Client: My target is a DUF1508 domain-containing protein from Flavobacteriaceae: MIKYFTDKSGNHAFKLESTNGNTLLESIPYTNKNDLEQVAATLNILVTKPLLFERKTNYKGEFLFMLKDDQGKVVGNSILYTSEAGMENGIKNLRNIVAPNTTSKP

My starting nanobody, numbered sequentially along its chain, is: EVQLLESGGGEVQPGGSLRLSCAASGFTFSKAFMSWYRQAPGKQREWVSTILPKGRTYYAESVKGRFTISRDNAKNTLYLQMSSLRAEDTAVYYCAKVTIIFEDGIITLEVYWGQGTLVTVKP

In silico complex, binder last:
């Protein structure tokens, strides 16, 4: 599920949530809603490209990933994971939640 | 109403080229997110390429470097130039309009499909 929100500064953002309501990734803030729309329209493309995921550890040994667009700009950041396997499962789950709605409208 | 009419399909030898067209009506074409999908016999429909309203393009890895998506906003027409065609490119190709829906804090993508045009690459 892609949830839209505005932050306290009035910037536009979204969260990618699992079917269980868990946040998998939070977007960077966008000052222009049209920029958010372009990212949202391409999420299903971006998540299929393994090179757009940057895997990281913080100084506490916790795991996270960043999703980037094809120009190398950060799209969003994952939650923190206690294991590499948990992080990799989080990446796998992103593909399941960004599929477009295929219902046709006449 | 949204109407998408594909044309330009046909038979071609391996290594050959085809240009697909999609005539669009019933919406503001210049503001639309437009895509090509394809469906091979016995397989699920798969994404091929997308072009954004401002012209940025995206491609499936299997077609990158061989296919070029483009749009002509004055003619309300989406194109797919296909080159270096291979047997695995044989499919029905579909023009698609992607609509972003904002409702109750939820973003959803709705896809409107054309009727398709058959591309056959001889073995």
């Amino acid at each position: 599920m892609i949830k839209y929100f505005t932050d306290k500064s009035g910037n536009h953002a979204f969260k990618l949530e699992s079917t269980n309501g868990n946040t998998l990734l939070e977007s960077i803030p966008y000052t222009n809603k049209n920029d958010l729309e372009q990212v949202a329209a391409t999420l299903n493309i971006l998540v299929t490209k393994p090179l757009l995921f940057e895997r990281k550890t913080n100084y506490k040994g916790e795991f996270l990933f960043m999703l980037k667009d094809d120009q190398g700009k950060v799209v969003g950041n994952s939650i923190l994971y206690t294991s590499e396997a948990g992080m990799e499962n989080g990446i796998k789950n992103l593909r399941n939640i960004v599929a477009p709605n295929t219902t046709s409208k006449p | 109403e949204v109407q998408l009419l594909e044309s330009g399909g046909g038979e071609v030898q391996p290594g050959g080229s085809l240009r697909l067209s999609c005539a669009a009506s019933g919406f503001t074409f210049s503001k639309a997110f437009m895509s090509w999908y394809r469906q091979a016999p016995g397989k699920q429909r798969e994404w091929v390429s997308t072009i954004l309203p401002k012209g940025r393009t995206y491609y499936a890895e299997s077609v990158k470097g061989r296919f070029t998506i483009s749009r002509d906003n004055a003619k309300n027409t989406l194109y797919l130039q296909m080159s270096s065609l291979r047997a695995e490119d044989t499919a029905v190709y579909y023009c698609a309009k992607v609509t972003i829906i904002f409702e109750d804090g939820i973003i959803t993508l709705e896809v409107y499909w054309g009727q398709g045009t058959l591309v056959t690459v001889k073995p």

Consultant: All structures and binding changes here are computational predictions, not observations.

Client: The first round changes the binder's CDR3: G to D at position 105 and I to T at position 107. Their backbones hydrogen-bond with target Y4 and I2 respectively, and I107 rests against target I2, Y4 and A40. Does this improve or worsen binding?

Consultant: It greatly worsens predicted binding, leaving no reliable placement. Lost hydrophobic packing or glycine flexibility could be responsible.

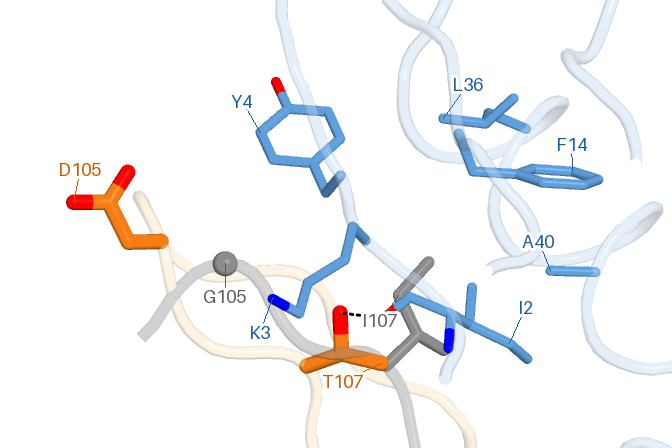
G to D at position 105 and I to T at position 107, with old side chains gray, new ones orange, and target residues, including I2 and Y4, blue. In every panel, a dashed line is a polar contact in that particular model; the discussion ignores those that don't recur across predictions.

Client: Is Y to H at position 58 with I to L at position 106 worth synthesizing? Y58 contacts target T42, I45 and D70; I106 contacts target M1.

Consultant: Probably not; predicted binding looks unchanged. H58 keeps only target I45, while L106 adds target K3, perhaps compensating.

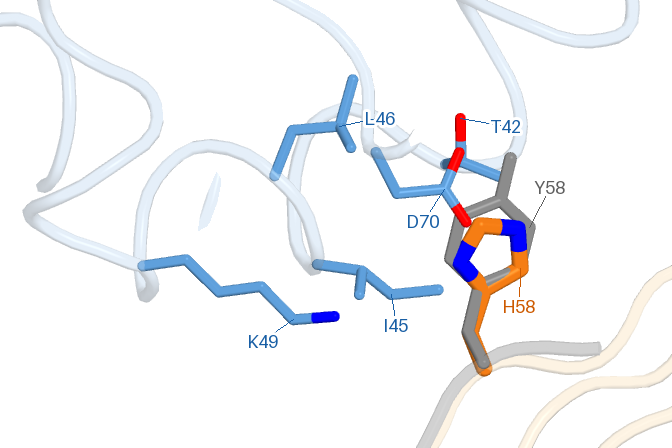
Y to H at position 58, near target T42, I45 and D70.

Client: Would I to F at position 107 with E to S at position 110 mature affinity? I107 lies against target I2, Y4 and A40; E110 grazes target N101 and T103.

Consultant: No, predicted affinity erodes. The placement is uncertain, so contacts cannot explain why.

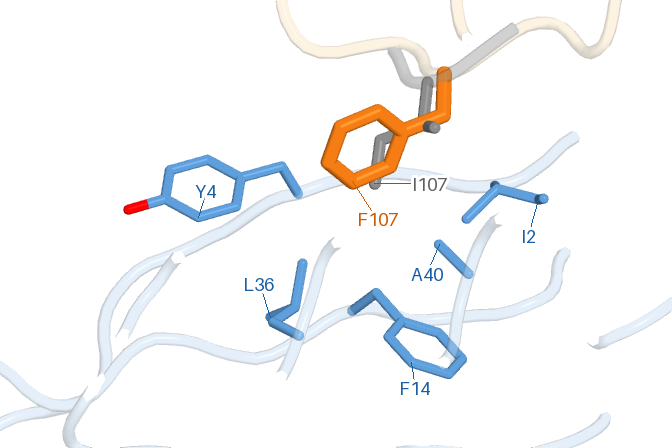
I to F at position 107, near target I2, Y4 and A40.

Client: Where does L to F at position 52 with Y to L at position 112 stand? L52 touches target Q38 and T42; Y112 has no lasting contact.

Consultant: Behind the running best in predicted binding. F52 keeps the same partners and L112 gains none, leaving the loss unexplained.

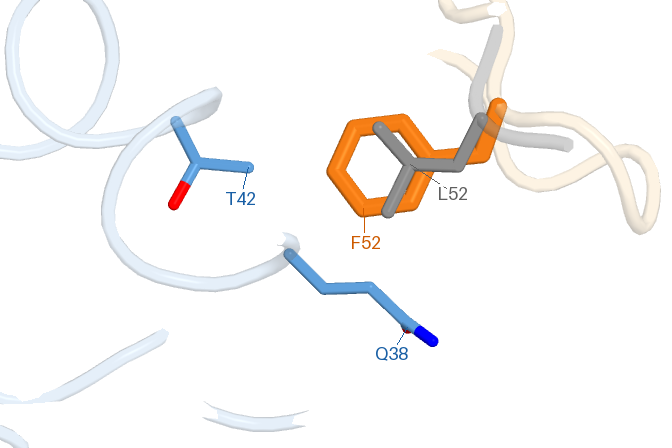
L to F at position 52, near target Q38 and T42.

Client: Is L to H at position 52 with L to F at position 109 harmful? L52 meets target Q38 and T42; L109 meets target A41 and P100 and bonds to N101 through the backbone.

Consultant: Yes, it is predicted to be very harmful, with no dependable binding arrangement. Polarity at 52 or bulk at 109 might disrupt packing.

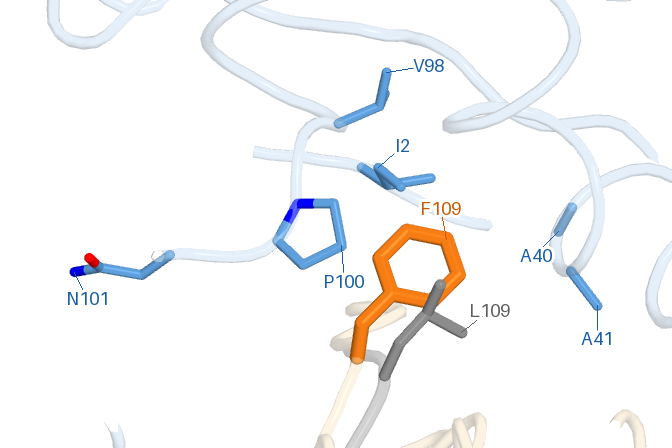
L to F at position 109, near target A41, P100 and N101.

Client: I only have budget for improvements. Does F to A at position 33 with R to Q at position 56 qualify? F33 covers target Q38 and A41; R56 forms a salt bridge with target D70.

Consultant: It doesn't; predicted binding falls. A33 only brushes target A41, and Q56 target Q71. Losing the ring and the charge pair may both matter.

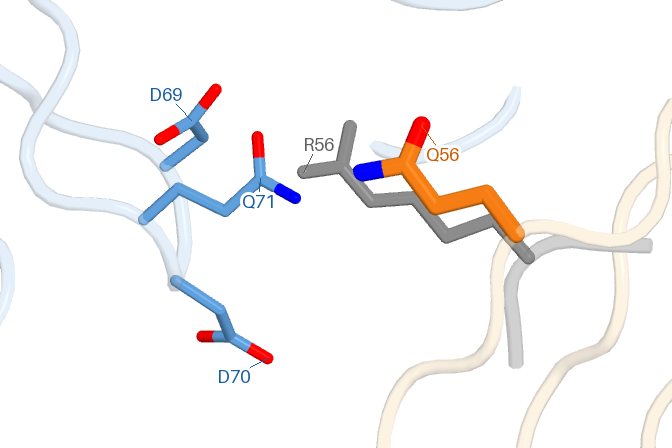
R to Q at position 56, near target D70 and Q71.

Client: Does E to H at position 110 with Y to E at position 112 help or hurt? E110 skims target N101 and T103; Y112 has no steady partner.

Consultant: Neither; the prediction is neutral. Neither new residue engages the target steadily, which may explain the tolerance, although binder L109 loses its backbone bond to target N101.

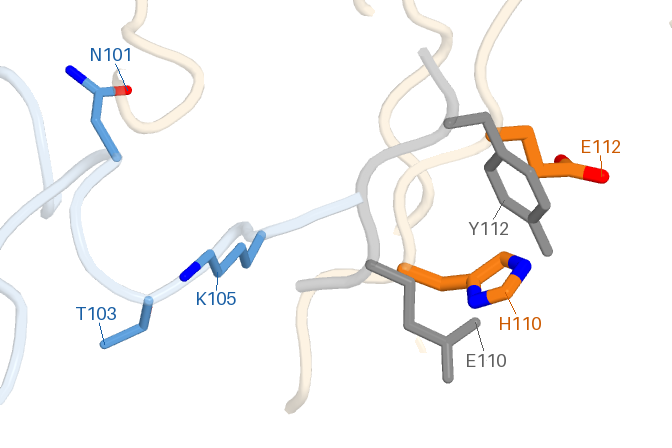
E to H at position 110 and Y to E at position 112, with target N101 and T103.

Client: Is F to Y at position 33 with G to D at position 105 worth making? F33 contacts target Q38 and A41; G105 pairs with target Y4's backbone.

Consultant: Yes, predicted binding improves, making this the running best. Both positions keep those contacts. Aspartate might attract the nearby target K3, but neither substitution is isolated. Its acceptance here points toward threonine 107 as the first round's problem.

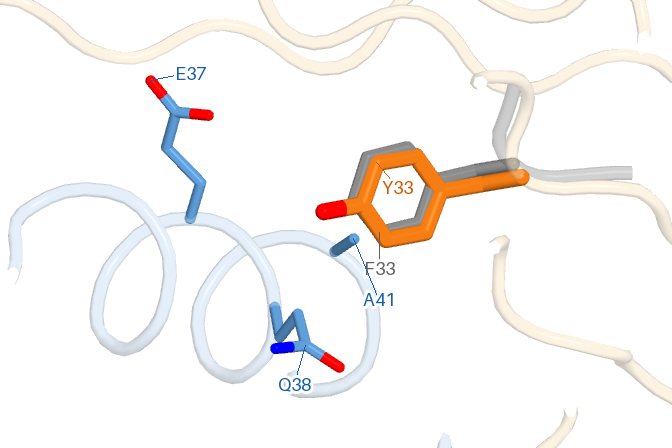
F to Y at position 33, near target Q38 and A41.

Client: Would L to H at position 52 with F to Q at position 102 mature affinity? L52 now touches target Q38, and F102 touches target Y4, K33 and E37.

Consultant: No, predicted affinity drops steeply, and no trustworthy complex emerges. Both substitutions make hydrophobic contact residues polar. Histidine 52 has accompanied a large loss before, but never appears alone.

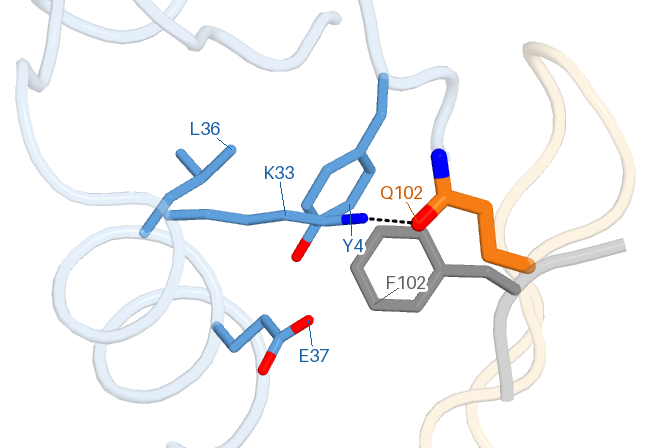
F to Q at position 102, near target Y4, K33 and E37.

Client: Where does V to L at position 98 with I to V at position 100 stand? Binder V98 lacks a steady contact; I100 meets target E37 and A41.

Consultant: Ahead in predicted binding, so both carry forward. L98 reaches target A41, V100 keeps its partners, and binder F102 regains target L36. Redistributing hydrophobic bulk may fit the helix better.

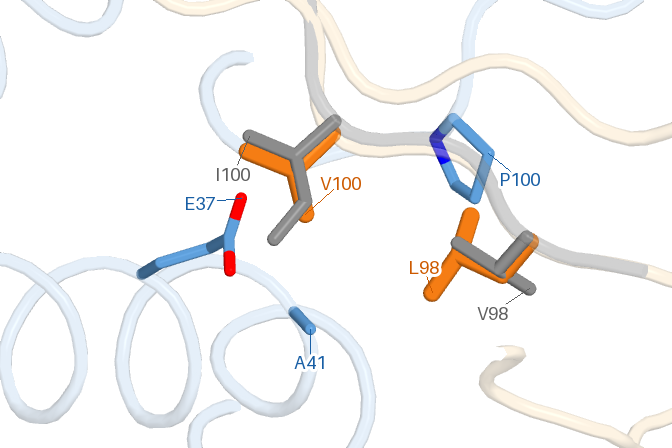
V to L at position 98 and I to V at position 100, near target E37 and A41.

Client: Is L to Y at position 98 with F to Y at position 102 harmful? L98 touches target A41; F102 touches target Y4, K33, L36 and E37.

Consultant: Yes, predicted binding weakens. Y98 hydrogen-bonds to target N44 and Y102 to target E37, but they lose A41 and L36 respectively. The new bonds apparently don't repay the lost packing.

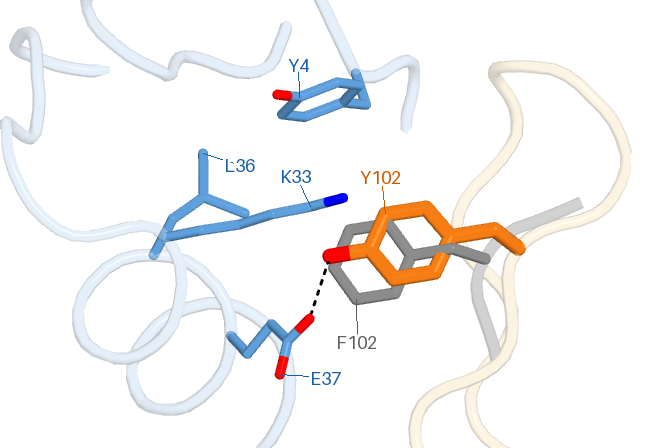
F to Y at position 102, near target Y4, L36 and E37.

Client: Does Y to R at position 58 with V to T at position 100 earn my budget? Y58 lies against target T42, I45 and D70; V100 against target E37 and A41.

Consultant: It doesn't; predicted binding falls sharply, without a credible placement. Both replacements are more polar, which may suit the patch around target A41 and I45 poorly.

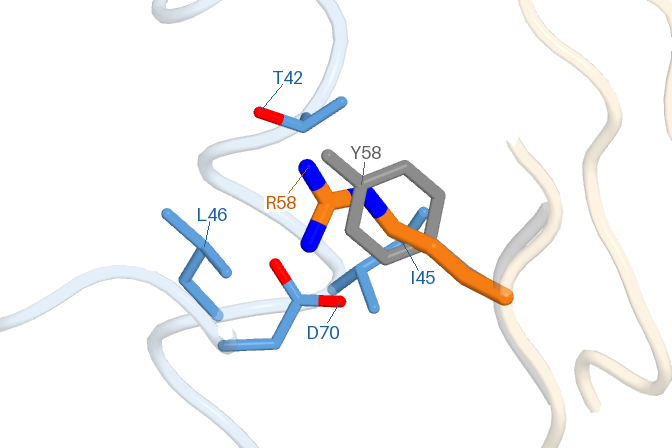
Y to R at position 58, laid onto the earlier design's pose, near target T42, I45 and D70.

Client: Does Y to N at position 33 with L to W at position 98 improve or worsen binding? Both old residues touch target A41, and Y33 also touches Q38.

Consultant: It worsens predicted binding greatly. N33 only skims the helix, and W98 meets target P100 instead. Uncovering target A41 is a plausible cause.

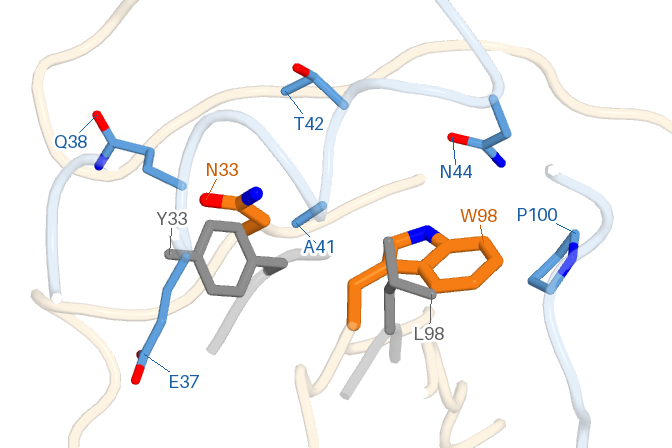
Y to N at position 33 and L to W at position 98, near target Q38, A41 and P100.

Client: Is I to S at position 106 worth synthesizing? I106 currently contacts target M1 and K3.

Consultant: Probably not; modelled binding stays about level. Serine only grazes target I2, K3 and Y4, suggesting that side-chain packing here contributes little.

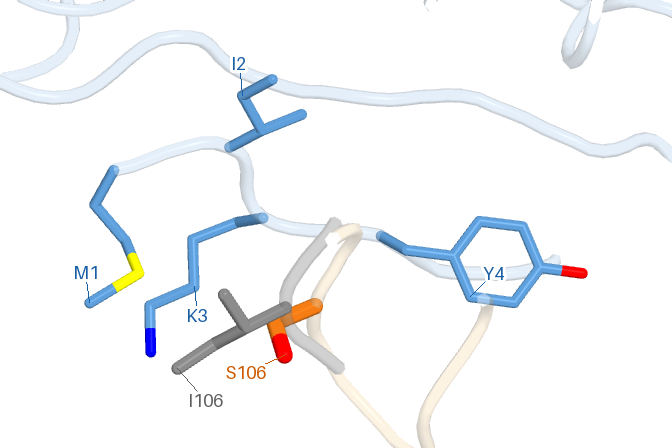
I to S at position 106, near target M1 and K3.

Client: Would V to T at position 111 mature affinity? V111 rests on target P100.

Consultant: Yes, predicted affinity rises, and this becomes the running best. T111 only brushes target P100 and N101, but binder framework residue Y37 now hydrogen-bonds to target N44 and touches P100. Binder L109 shifts from target P100 to A40, so the benefit may be indirect.

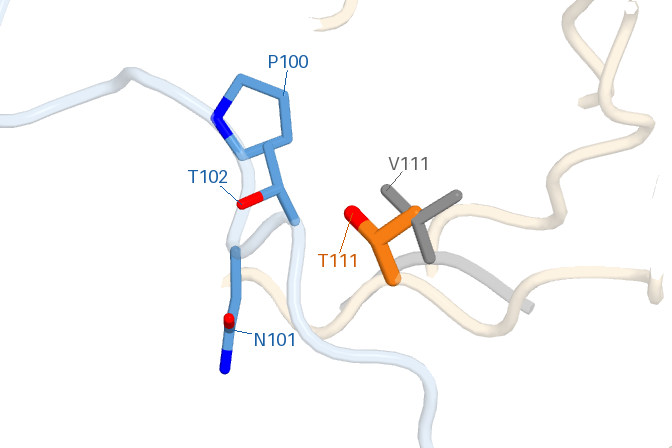
V to T at position 111, near target P100 and N101.

Client: Where does L to I at position 109 stand? L109 now contacts target I2 and A40.

Consultant: Behind the running best in predicted binding. I109 keeps target A40 but loses I2, probably because branching nearer the backbone changes its reach.

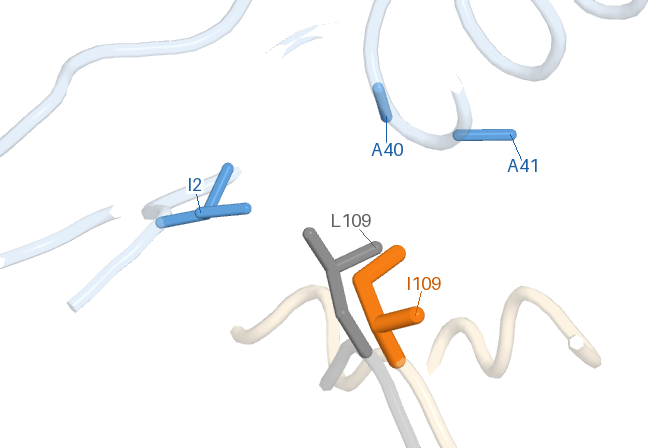
L to I at position 109, near target I2 and A40.

Client: Is F to Q at position 102 with I to W at position 107 harmful? F102 meets target Y4, K33, L36 and E37; I107 meets target I2 and Y4.

Consultant: Yes, the predicted loss is large. Q102 trades its packing for a hydrogen bond to target K33. W107 keeps its backbone bond and spreads onto the helix, while binder V100 loses target E37 and A41. Crowding or the missing phenyl ring could explain it.

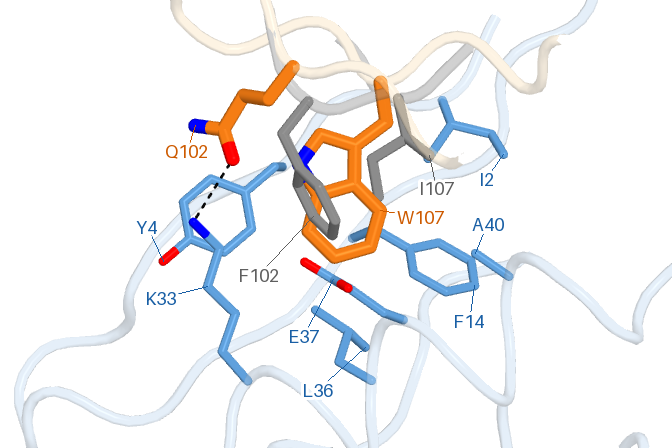
F to Q at position 102 and I to W at position 107, near target I2, Y4, K33 and E37.

Client: Which design is best overall, and what does this target want?

Consultant: The best carries Y33, L98, V100, D105 and T111, and is predicted to bind far better than the start: EVQLLESGGGEVQPGGSLRLSCAASGFTFSKAYMSWYRQAPGKQREWVSTILPKGRTYYAESVKGRFTISRDNAKNTLYLQMSSLRAEDTAVYYCAKLTVIFEDDIITLETYWGQGTLVTVKP

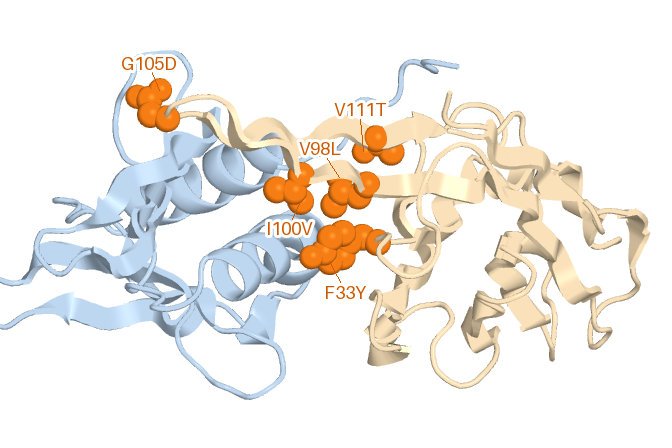
The final complex, with the target pale blue, the binder pale orange, and side chains that differ from the start as orange spheres.

Consultant: The predictions favor a close hydrophobic fit along the target's helical face. That means binder aromatics at 33, 58 and 102, leucines at 52 and 98, and valine at 100, with framework W47 against target I45. At the target's strand, they favor backbone pairing through binder D105 and I107, with leucine at 109 reaching target I2. Polar support comes from binder R56 with target D70 and binder Y37 with target N44, the latter apparently helped by threonine at 111.

Binder positions 106, 110 and 112 look tolerant. The predictions disfavor isoleucine at 109 and, on evidence from paired substitutions, small residues at 33, large rings at 98 or 107, and polar replacements at 52, 100, 102 or 107.